# Side chains at the interface of a minibinder and a DUF4304 protein

Our target is a DUF4304 domain-containing protein from the Bacteroidota/Chlorobiota group.

Target sequence: MDNKEFKVLFGIIAKENSFERAFGGWFKESPECIAVLDLQKSNYGNYYQLMFKVYVQGMFGNVYIKSKTLLKNTGSVFRGEPPEYKDVFDLDVPIDDEKRKQKLESLFTGFIVPFTDEALTREGIKGLAQKEAVYLLPAVKEQLELLST

Starting minibinder, 80 residues: SNKEKKDLLDQLKGLQKFLLEQGTKYQKDEEIQELASSAYKFAREVISELEKGKDLEEIKKDLAELLKRKKKIKKEIKSR

Backbone model:
């Protein structure tokens, strides 16, 4: 599977899982948050790294909209793909194309969708932090508390 | 060595933490935010290369470049 084929496959699966393609990334929105999937091509090898970015409305006095800026920035809440899925994103790892597809589908249904759906609310983000699925920077934790009052 | 690899990994992860903290603190400063975000992506790529077994001397060169970017971010913050 080459780079074009992988990006097409990723996009198909993302759309099937209710992500909207915009500005070179994939978005989900709620009244409280915007979640972004940023698929970053390595400059050093034939692999990608997935970045999950969540922007919380009102955090640091900001109103967020879908934009290229949300892809450029790291987000207030973020993480990478689980380590056991790194091979899916590495096109030099000898995985059969059908098995790569199946593992990417499993990543979406088993992790990406549950994680991003929980991350679309401020309370969900607190729950993710409590179970150590994300790390909250001290400033982000403070802002979440301010927004809860 | 495994010890050297661990030391490099620890430095890279510490650098990522710094970059995220600056990017968050200076979120409304487009230049600081772009510098921090770009350096964070670079550090993440270097960590991936280190984990894949890339030559440690090459990793040290990448780390040196990242440390230059950290210096630039600190300088830009100081000029604010």
């Amino acid at each position: 599977m080459d780079n074009k084929e992988f990006k097409v496959l990723f996009g198909i699966i993302a759309k099937e899982n209710s992500f909207e393609r915009a500005f070179g990334g994939w978005f989900k929105e709620s009244p409280e948050c915007i979640a972004v999937l940023d698929l970053q091509k390595s400059n050093y090898g034939n692999y990608y790294q997935l970045m999950f970015k969540v922007y919380v409305q009102g955090m640091f006095g900001n109103v967020y909209i879908k934009s290229k800026t949300l892809l450029k920035n790291t987000g207030s809440v973020f993480r990478g793909e689980p380590p056991e899925y790194k091979d899916v994103f590495d096109l030099d790892v000898p995985i059969d194309d059908e098995k790569r597809k199946q593992k990417l589908e499993s990543l979406f249904t088993g992790f990406i969708v549950p994680f991003t759906d929980e991350a679309l609310t401020r309370e969900g983000i607190k729950g993710l932090a409590q179970k150590e699925a994300v790390y909250l920077l001290p400033a982000v934790k403070e802002q979440l508390e301010l927004l809860s009052t | 060595s495994n010890k050297e690899k661990k030391d490099l990994l620890d430095q890279l992860k510490g650098l990522q933490k710094f970059l995220l903290e600056q990017g968050t603190k200076y979120q409304k400063d487009e230049e600081i935010q772009e510098l921090a975000s770009s350096a964070y992506k670079f550090a993440r790529e270097v960590i991936s290369e280190l984990e894949k077994g890339k030559d440690l001397e090459e990793i040290k060169k990448d780390l040196a470049e990242l440390l230059k970017r950290k210096k630039k971010i600190k300088k830009e913050i100081k000029s604010r």

The site centres on target strand residues Gln49, Met51 and Phe78. Target loops add Tyr44, Tyr47, Phe60, Asn62 and Leu137, and the binder meets this surface mainly through its first two helices.

Every structure and binding outcome here comes from computation, not experiment. Each candidate is built on, and compared with, the baseline, meaning the best design so far. Swaps are always in the binder, and target residues are labelled as such.

## 1. Ser37Asn and Arg44Tyr

Q: On helix 2, Ser37 hydrogen-bonds to the backbone of target Lys72, while Arg44 contacts target Gln49 and Leu50 and pairs with target Glu81. Are Ser37Asn and Arg44Tyr together enhancing, neutral or detrimental?

A: Strongly detrimental, by prediction. The binder cannot be placed reliably, so contacts offer no explanation.

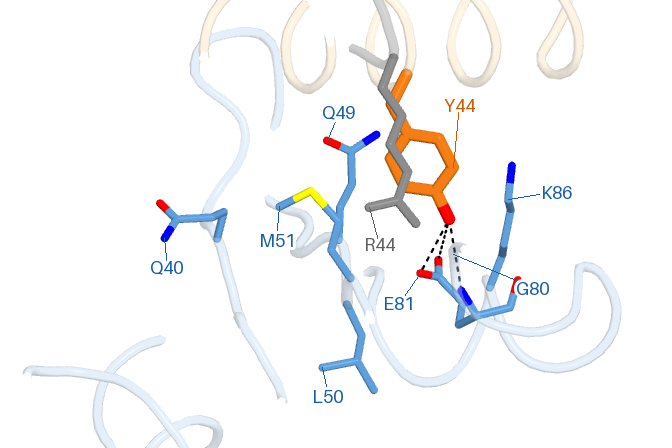
Arg44Tyr, with the old side chain gray, the new one orange and target residues, including Gln49, Met51 and Glu81, blue. The close-ups each come from a single predicted structure, whose polar contacts are dashed; only those that persist from model to model count as bonds in the text.

## 2. Phe42Gly and Glu45Arg

Q: Phe42 and Glu45, on helix 2, lie against target Tyr44, and Glu45 also meets target Ser42 and Asn43. Does Phe42Gly with Glu45Arg gain binding?

A: No, predicted binding falls sharply, and no dependable arrangement emerges. Glycine may loosen the helix, or this target loop may not accommodate arginine.

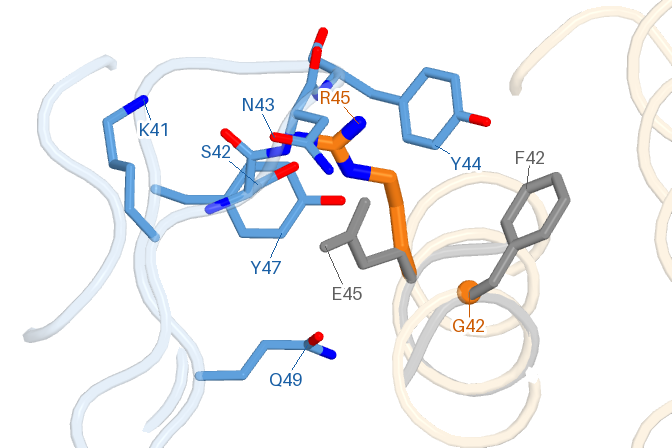
Glu45Arg and Phe42Gly, laid onto the baseline's pose beside target Ser42, Asn43 and Tyr44.

## 3. Tyr40Phe

Q: Tyr40, on helix 2, rests against target Met51, Thr74 and Phe78. Does Tyr40Phe damage the interface?

A: No, predicted binding benefits, and this becomes the baseline. The ring keeps target Thr74 and Phe78, though not Met51, and binder Lys17 gains target Tyr135. This largely nonpolar patch probably prefers a ring with no hydroxyl to bury.

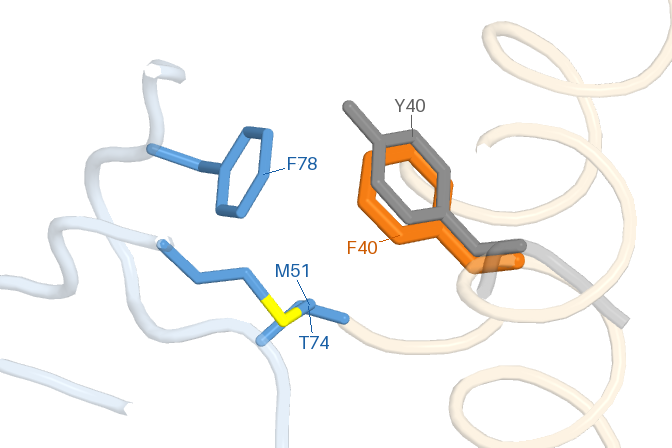
Tyr40Phe among target Met51, Thr74 and Phe78.

## 4. Glu21Ala and Phe42Arg

Q: Glu21, on helix 1, touches target Leu137, and Phe42 leans on target Tyr44. What is the effect of Glu21Ala with Phe42Arg?

A: Negative, as modelled. Arg42 still meets target Tyr44 and adds a hydrogen bond, but Ala21 hardly reaches target Leu137, and binder Glu49 slips off the tyrosine. Lost packing may outweigh the new bond.

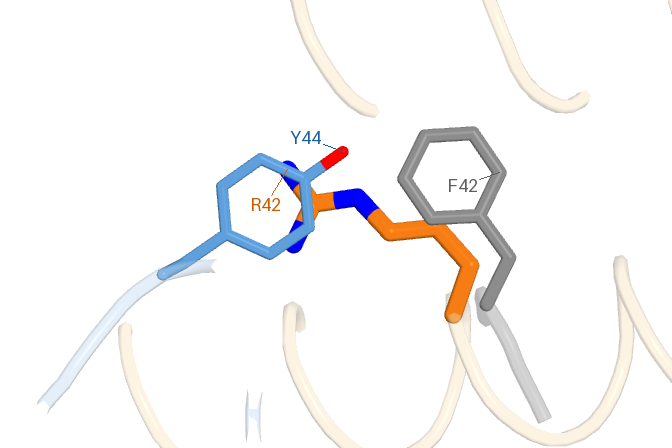
Phe42Arg beside target Tyr44.

## 5. Phe42Met and Glu45Asp

Q: Phe42 contacts target Tyr44, and Glu45 hydrogen-bonds along the target loop from Ser42 to Tyr44. How would you classify Phe42Met with Glu45Asp?

A: Enhancing, by prediction, so both swaps enter the baseline. Asp45 keeps the backbone bond to target Asn43 and adds a bond to target Gln49. Met42 only grazes target Tyr44, but binder Val46 and Asp62 now reach it, and binder Lys41 no longer crowds the like-charged target Lys53. The shorter acid may seat the helix better, though either swap could be responsible.

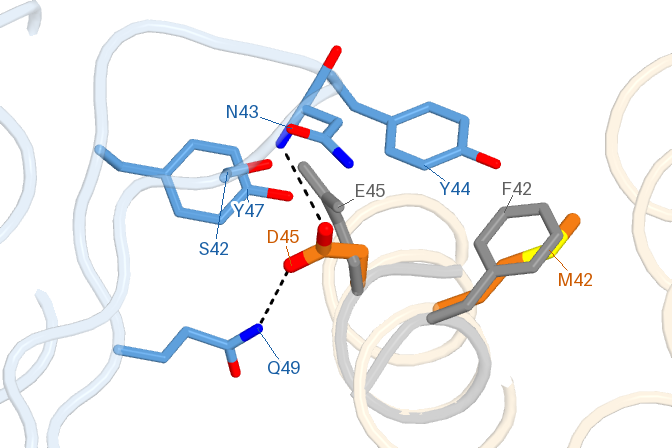
Glu45Asp and Phe42Met with target Ser42, Asn43, Tyr44 and Gln49.

## 6. Thr24Ser and Glu49Asp

Q: Thr24, on helix 1, touches target Phe60 and Leu137. Glu49, on helix 2, lies against target Tyr44 and Tyr47, hydrogen-bonding to the latter. Is Thr24Ser with Glu49Asp a gain-of-binding candidate?

A: No, the computed loss is large. Ser24 gives up target Leu137, and Asp49 keeps its bond to target Tyr47 but not the packing. Each side chain is a carbon smaller, which probably leaves these surfaces less covered.

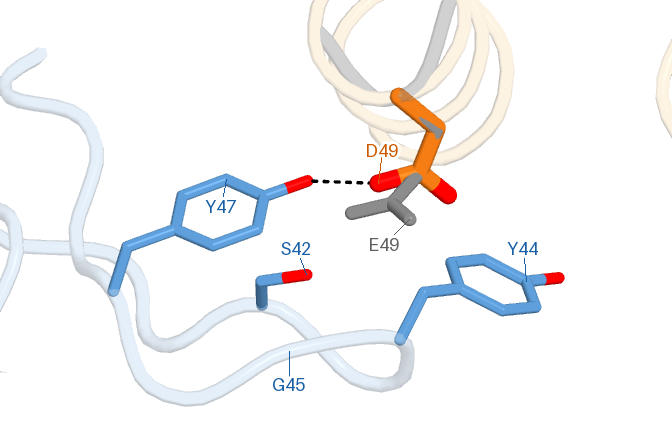
Glu49Asp near target Tyr44 and Tyr47.

## 7. Arg44Phe

Q: Arg44 now lies across target Met51 and Phe78 and hydrogen-bonds to the backbone of target Leu50. Does Arg44Phe harm the interface?

A: Yes, binding is expected to suffer badly. Phe44 touches target Gln49, Met51, Phe78 and Gly80, but the position's hydrogen bonds vanish, and binder Phe40 loses target Met51. A rigid ring may be too bulky here, which would also fit the earlier tyrosine.

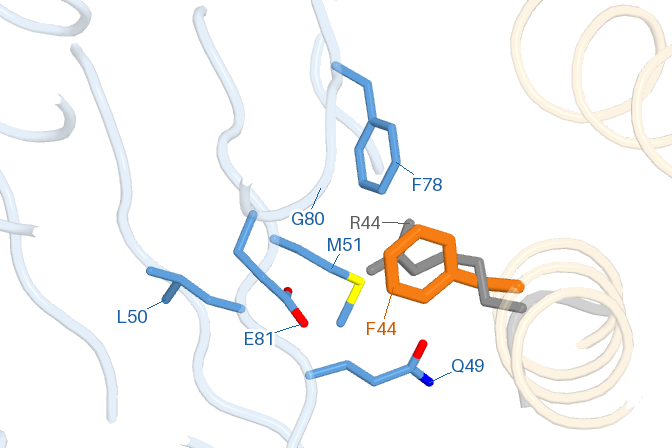
Arg44Phe with target Gln49, Met51, Phe78 and Gly80.

## 8. Gln27Met

Q: Gln27, in the loop after helix 1, hydrogen-bonds to target Asn62 and Tyr64. What, is the effect of Gln27Met?

A: Negative, in the prediction. Methionine rests on target Tyr64 but makes neither bond, suggesting that this edge of the site prefers a polar partner.

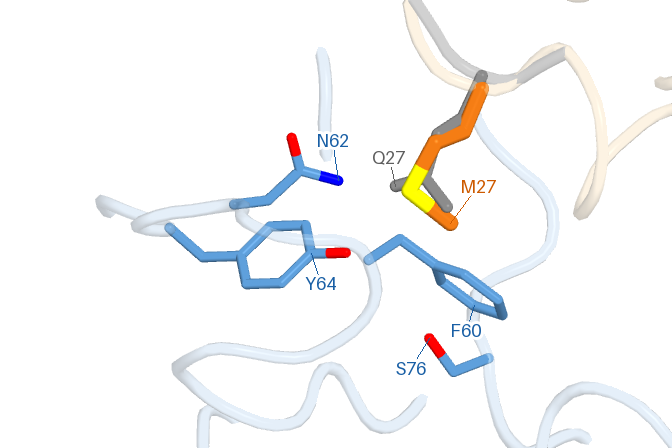
Gln27Met near target Phe60, Asn62 and Tyr64.

## 9. Lys28Asn and Arg44Leu

Q: Loop residue Lys28 hydrogen-bonds to target Asn62, and Arg44 spans target Gln49, Leu50, Met51 and Phe78. Is Lys28Asn with Arg44Leu enhancing, neutral or detrimental?

A: Enhancing, as computed, and both swaps carry forward. Asn28 preserves the loop's bond. Leu44 loses target Leu50 and Phe78 but nestles against target Gln49 and Met51, while binder Ser48 gains a bond to target Gln49 and binder Leu20 regains target Phe78. Leucine plausibly supplies nonpolar contact without a ring's bulk, although neither swap is tested alone.

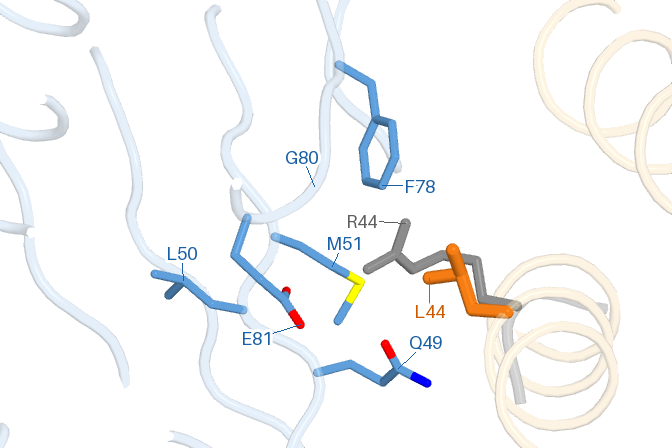
Arg44Leu with target Gln49, Met51 and Phe78.

## 10. Gln33Leu and Leu44Lys

Q: Gln33, on helix 2, hydrogen-bonds to target Asn73, and Leu44 covers target Gln49 and Met51. Should Gln33Leu with Leu44Lys count as a gain?

A: No, it loses predicted binding. Leu33 touches target Asn73 without the bond. Lys44 bonds to target Gln49 and reaches target Phe78, but binder Ser48 and Leu20 lose those same interactions. Lysine may simply displace its neighbours while bringing charge onto a nonpolar patch.

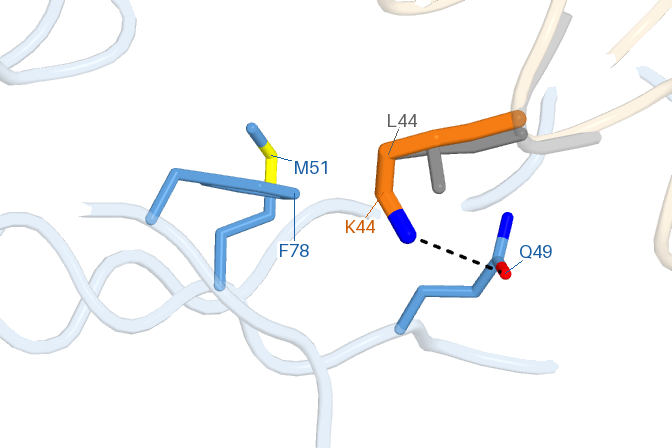
Leu44Lys against target Gln49, Met51 and Phe78.

## 11. Thr24Val and Glu34Asp

Q: Thr24 sits against target Phe60 and Leu137, while Glu34, on helix 2, currently has no lasting partner. Does Thr24Val with Glu34Asp damage the interface?

A: Yes, modelled binding suffers. Yet Val24 keeps both contacts, and Asp34 forms a salt bridge with target Lys72. The contacts do not explain this loss.

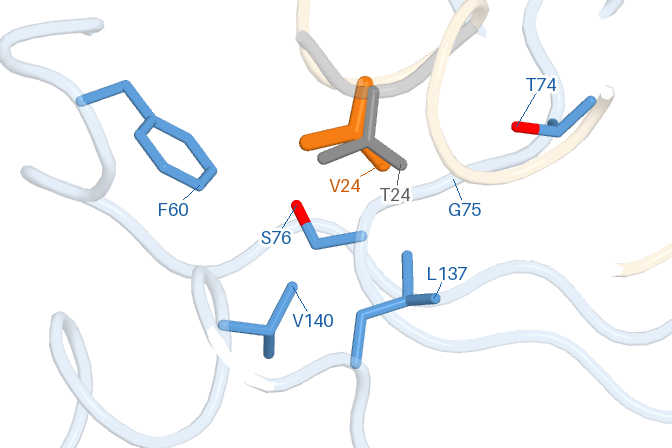
Thr24Val among target Phe60, Ser76 and Leu137.

## 12. Ser48Asp and Lys71Glu

Q: Ser48, on helix 2, touches target Tyr47 and hydrogen-bonds to target Gln49. Lys71, on helix 3, makes no consistent target contact. Which word describes the effect of Ser48Asp with Lys71Glu?

A: Negative, by computation. Asp48 retains both partners and adds a salt bridge to target Lys86, but binder Asp45 loses its backbone bond to target Tyr47, and binder Val46 leaves target Tyr44. Another acid may unsettle this stretch, though Glu71 could also contribute.

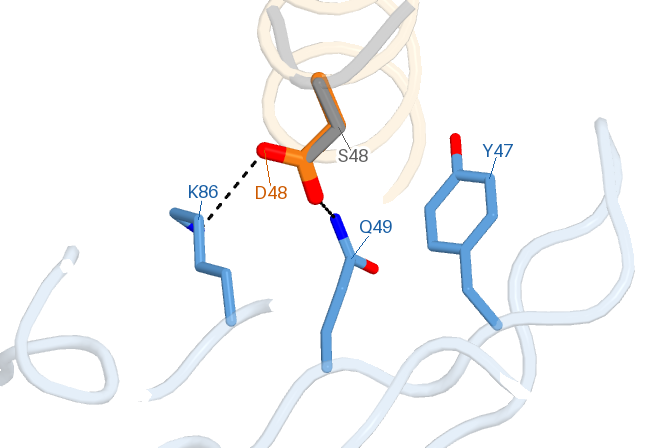
Ser48Asp with target Tyr47, Gln49 and Lys86.

## 13. Ser37Asn

Q: Ser37 still hydrogen-bonds to the backbone of target Lys72. How would you classify Ser37Asn alone?

A: Detrimental to predicted affinity. Asn37 keeps the bond and adds contact with target Asn73, so no lost contact accounts for it. Perhaps space this close to the target backbone best suits a small residue.

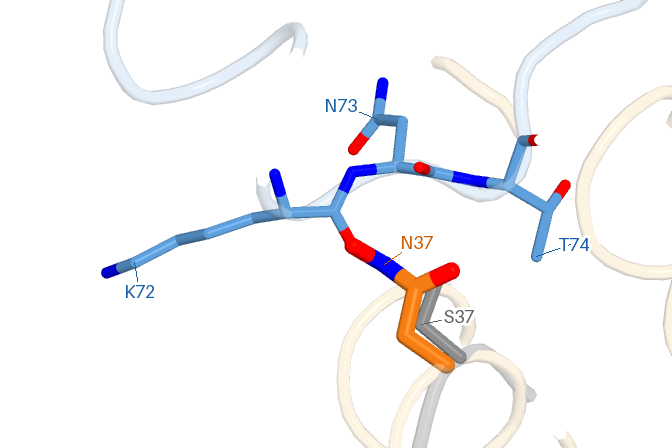
Ser37Asn beside target Lys72, Asn73 and Thr74.

## 14. Lys17Asp and Val46Ala

Q: Lys17, on helix 1, lies along target Tyr135, and Val46, on helix 2, touches target Tyr44. Does Lys17Asp with Val46Ala gain binding?

A: No, a large loss is predicted. Ala46 falls out of contact, and Asp17 trades target Tyr135 for Leu137, which binder Glu21 and Thr24 both release. The shorter side chains probably cost packing at both tyrosines, and helix 1 may shift.

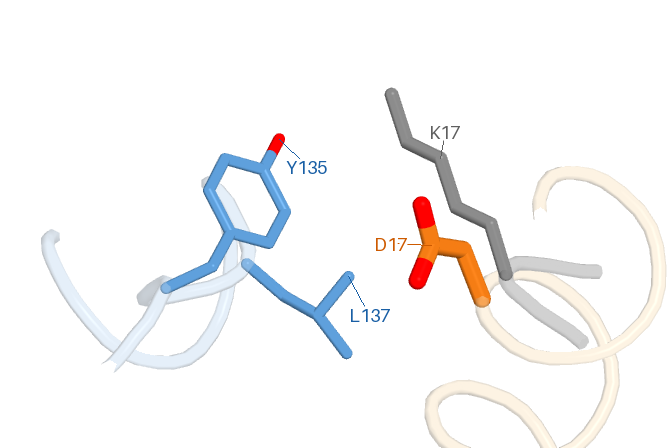
Lys17Asp near target Tyr135 and Leu137.

## 15. Gln33Tyr and Ser37Thr

Q: Gln33 and Ser37 hydrogen-bond to target Asn73 and Lys72, respectively. Would Gln33Tyr with Ser37Thr hurt the interface?

A: Yes, severely, according to the prediction. There is no trustworthy bound structure to inspect, but added bulk on successive helical turns may crowd the target.

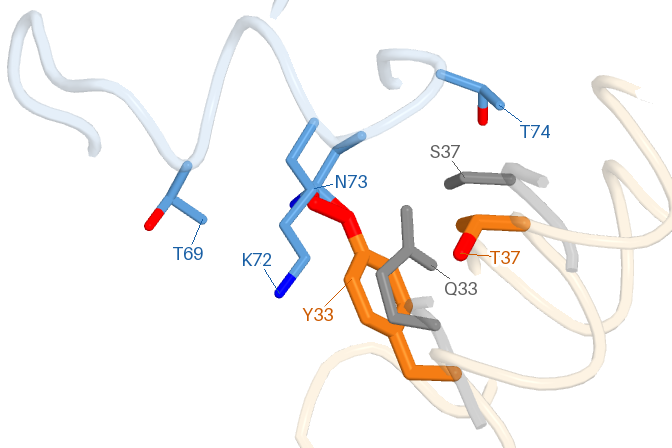
Gln33Tyr and Ser37Thr with target Thr69, Lys72, Asn73 and Thr74.

## 16. Leu20Met and Asp45Asn

Q: Leu20, on helix 1, bridges target Phe78 and Leu137, while Asp45 hydrogen-bonds to target Asn43, Tyr47 and Gln49. What is the effect of Leu20Met with Asp45Asn?

A: Negative, and by a wide computed margin. Met20 keeps both contacts, whereas Asn45 loses its hydrogen bonds and touches only target Tyr44. That points to the missing carboxylate, though the paired swaps prevent certainty.

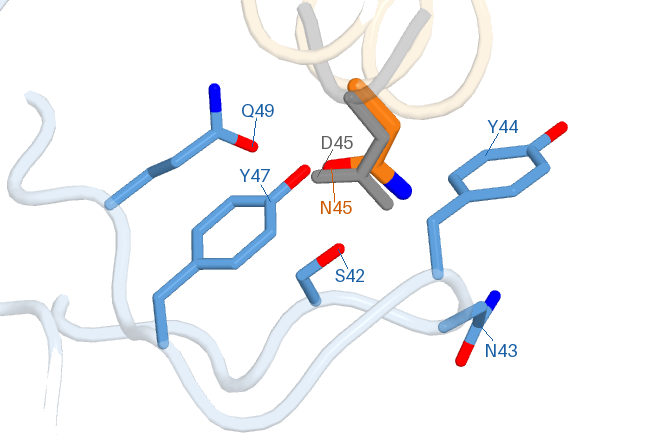
Asp45Asn with target Asn43, Tyr44, Tyr47 and Gln49.

## What this target wants

The best design is candidate 9, carrying Lys28Asn, Tyr40Phe, Phe42Met, Arg44Leu and Glu45Asp. Its predicted binding is far better than the starting design's.

Final sequence: SNKEKKDLLDQLKGLQKFLLEQGTKYQNDEEIQELASSAFKMALDVISELEKGKDLEEIKKDLAELLKRKKKIKKEIKSR

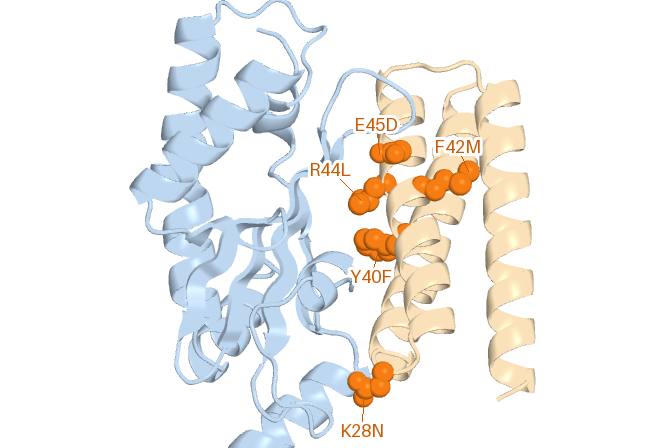
The final complex, with the target pale blue, the binder pale orange and side chains that differ from the start as orange spheres.

At the centre, the predictions favor nonpolar side chains of suitable size: binder Phe40 against target Thr74 and Phe78, and binder Leu44 against target Gln49 and Met51. Of the retained swaps, only Tyr40Phe is shown to help on its own. On helix 1, they favor keeping Leu20, Glu21 and Thr24 around target Leu137, and Lys17 along target Tyr135.

Around target Tyr44 and Tyr47, they favor a short acid at binder position 45, supported by binder Val46, a small Ser48 and a longer Glu49. Elsewhere they favor hydrogen bonders: binder Gln27 and Asn28 at target Asn62, and binder Gln33 and Ser37 at target Asn73 and Lys72.

Single swaps argue against phenylalanine at binder position 44, methionine at 27 and asparagine at 37. Paired swaps warn, less firmly, against removing the acid at 45 or trimming side chains that reach the target's tyrosines and Leu137. A new salt bridge is no guarantee either, since candidates 11, 12 and 16 each gain one and still lose predicted binding.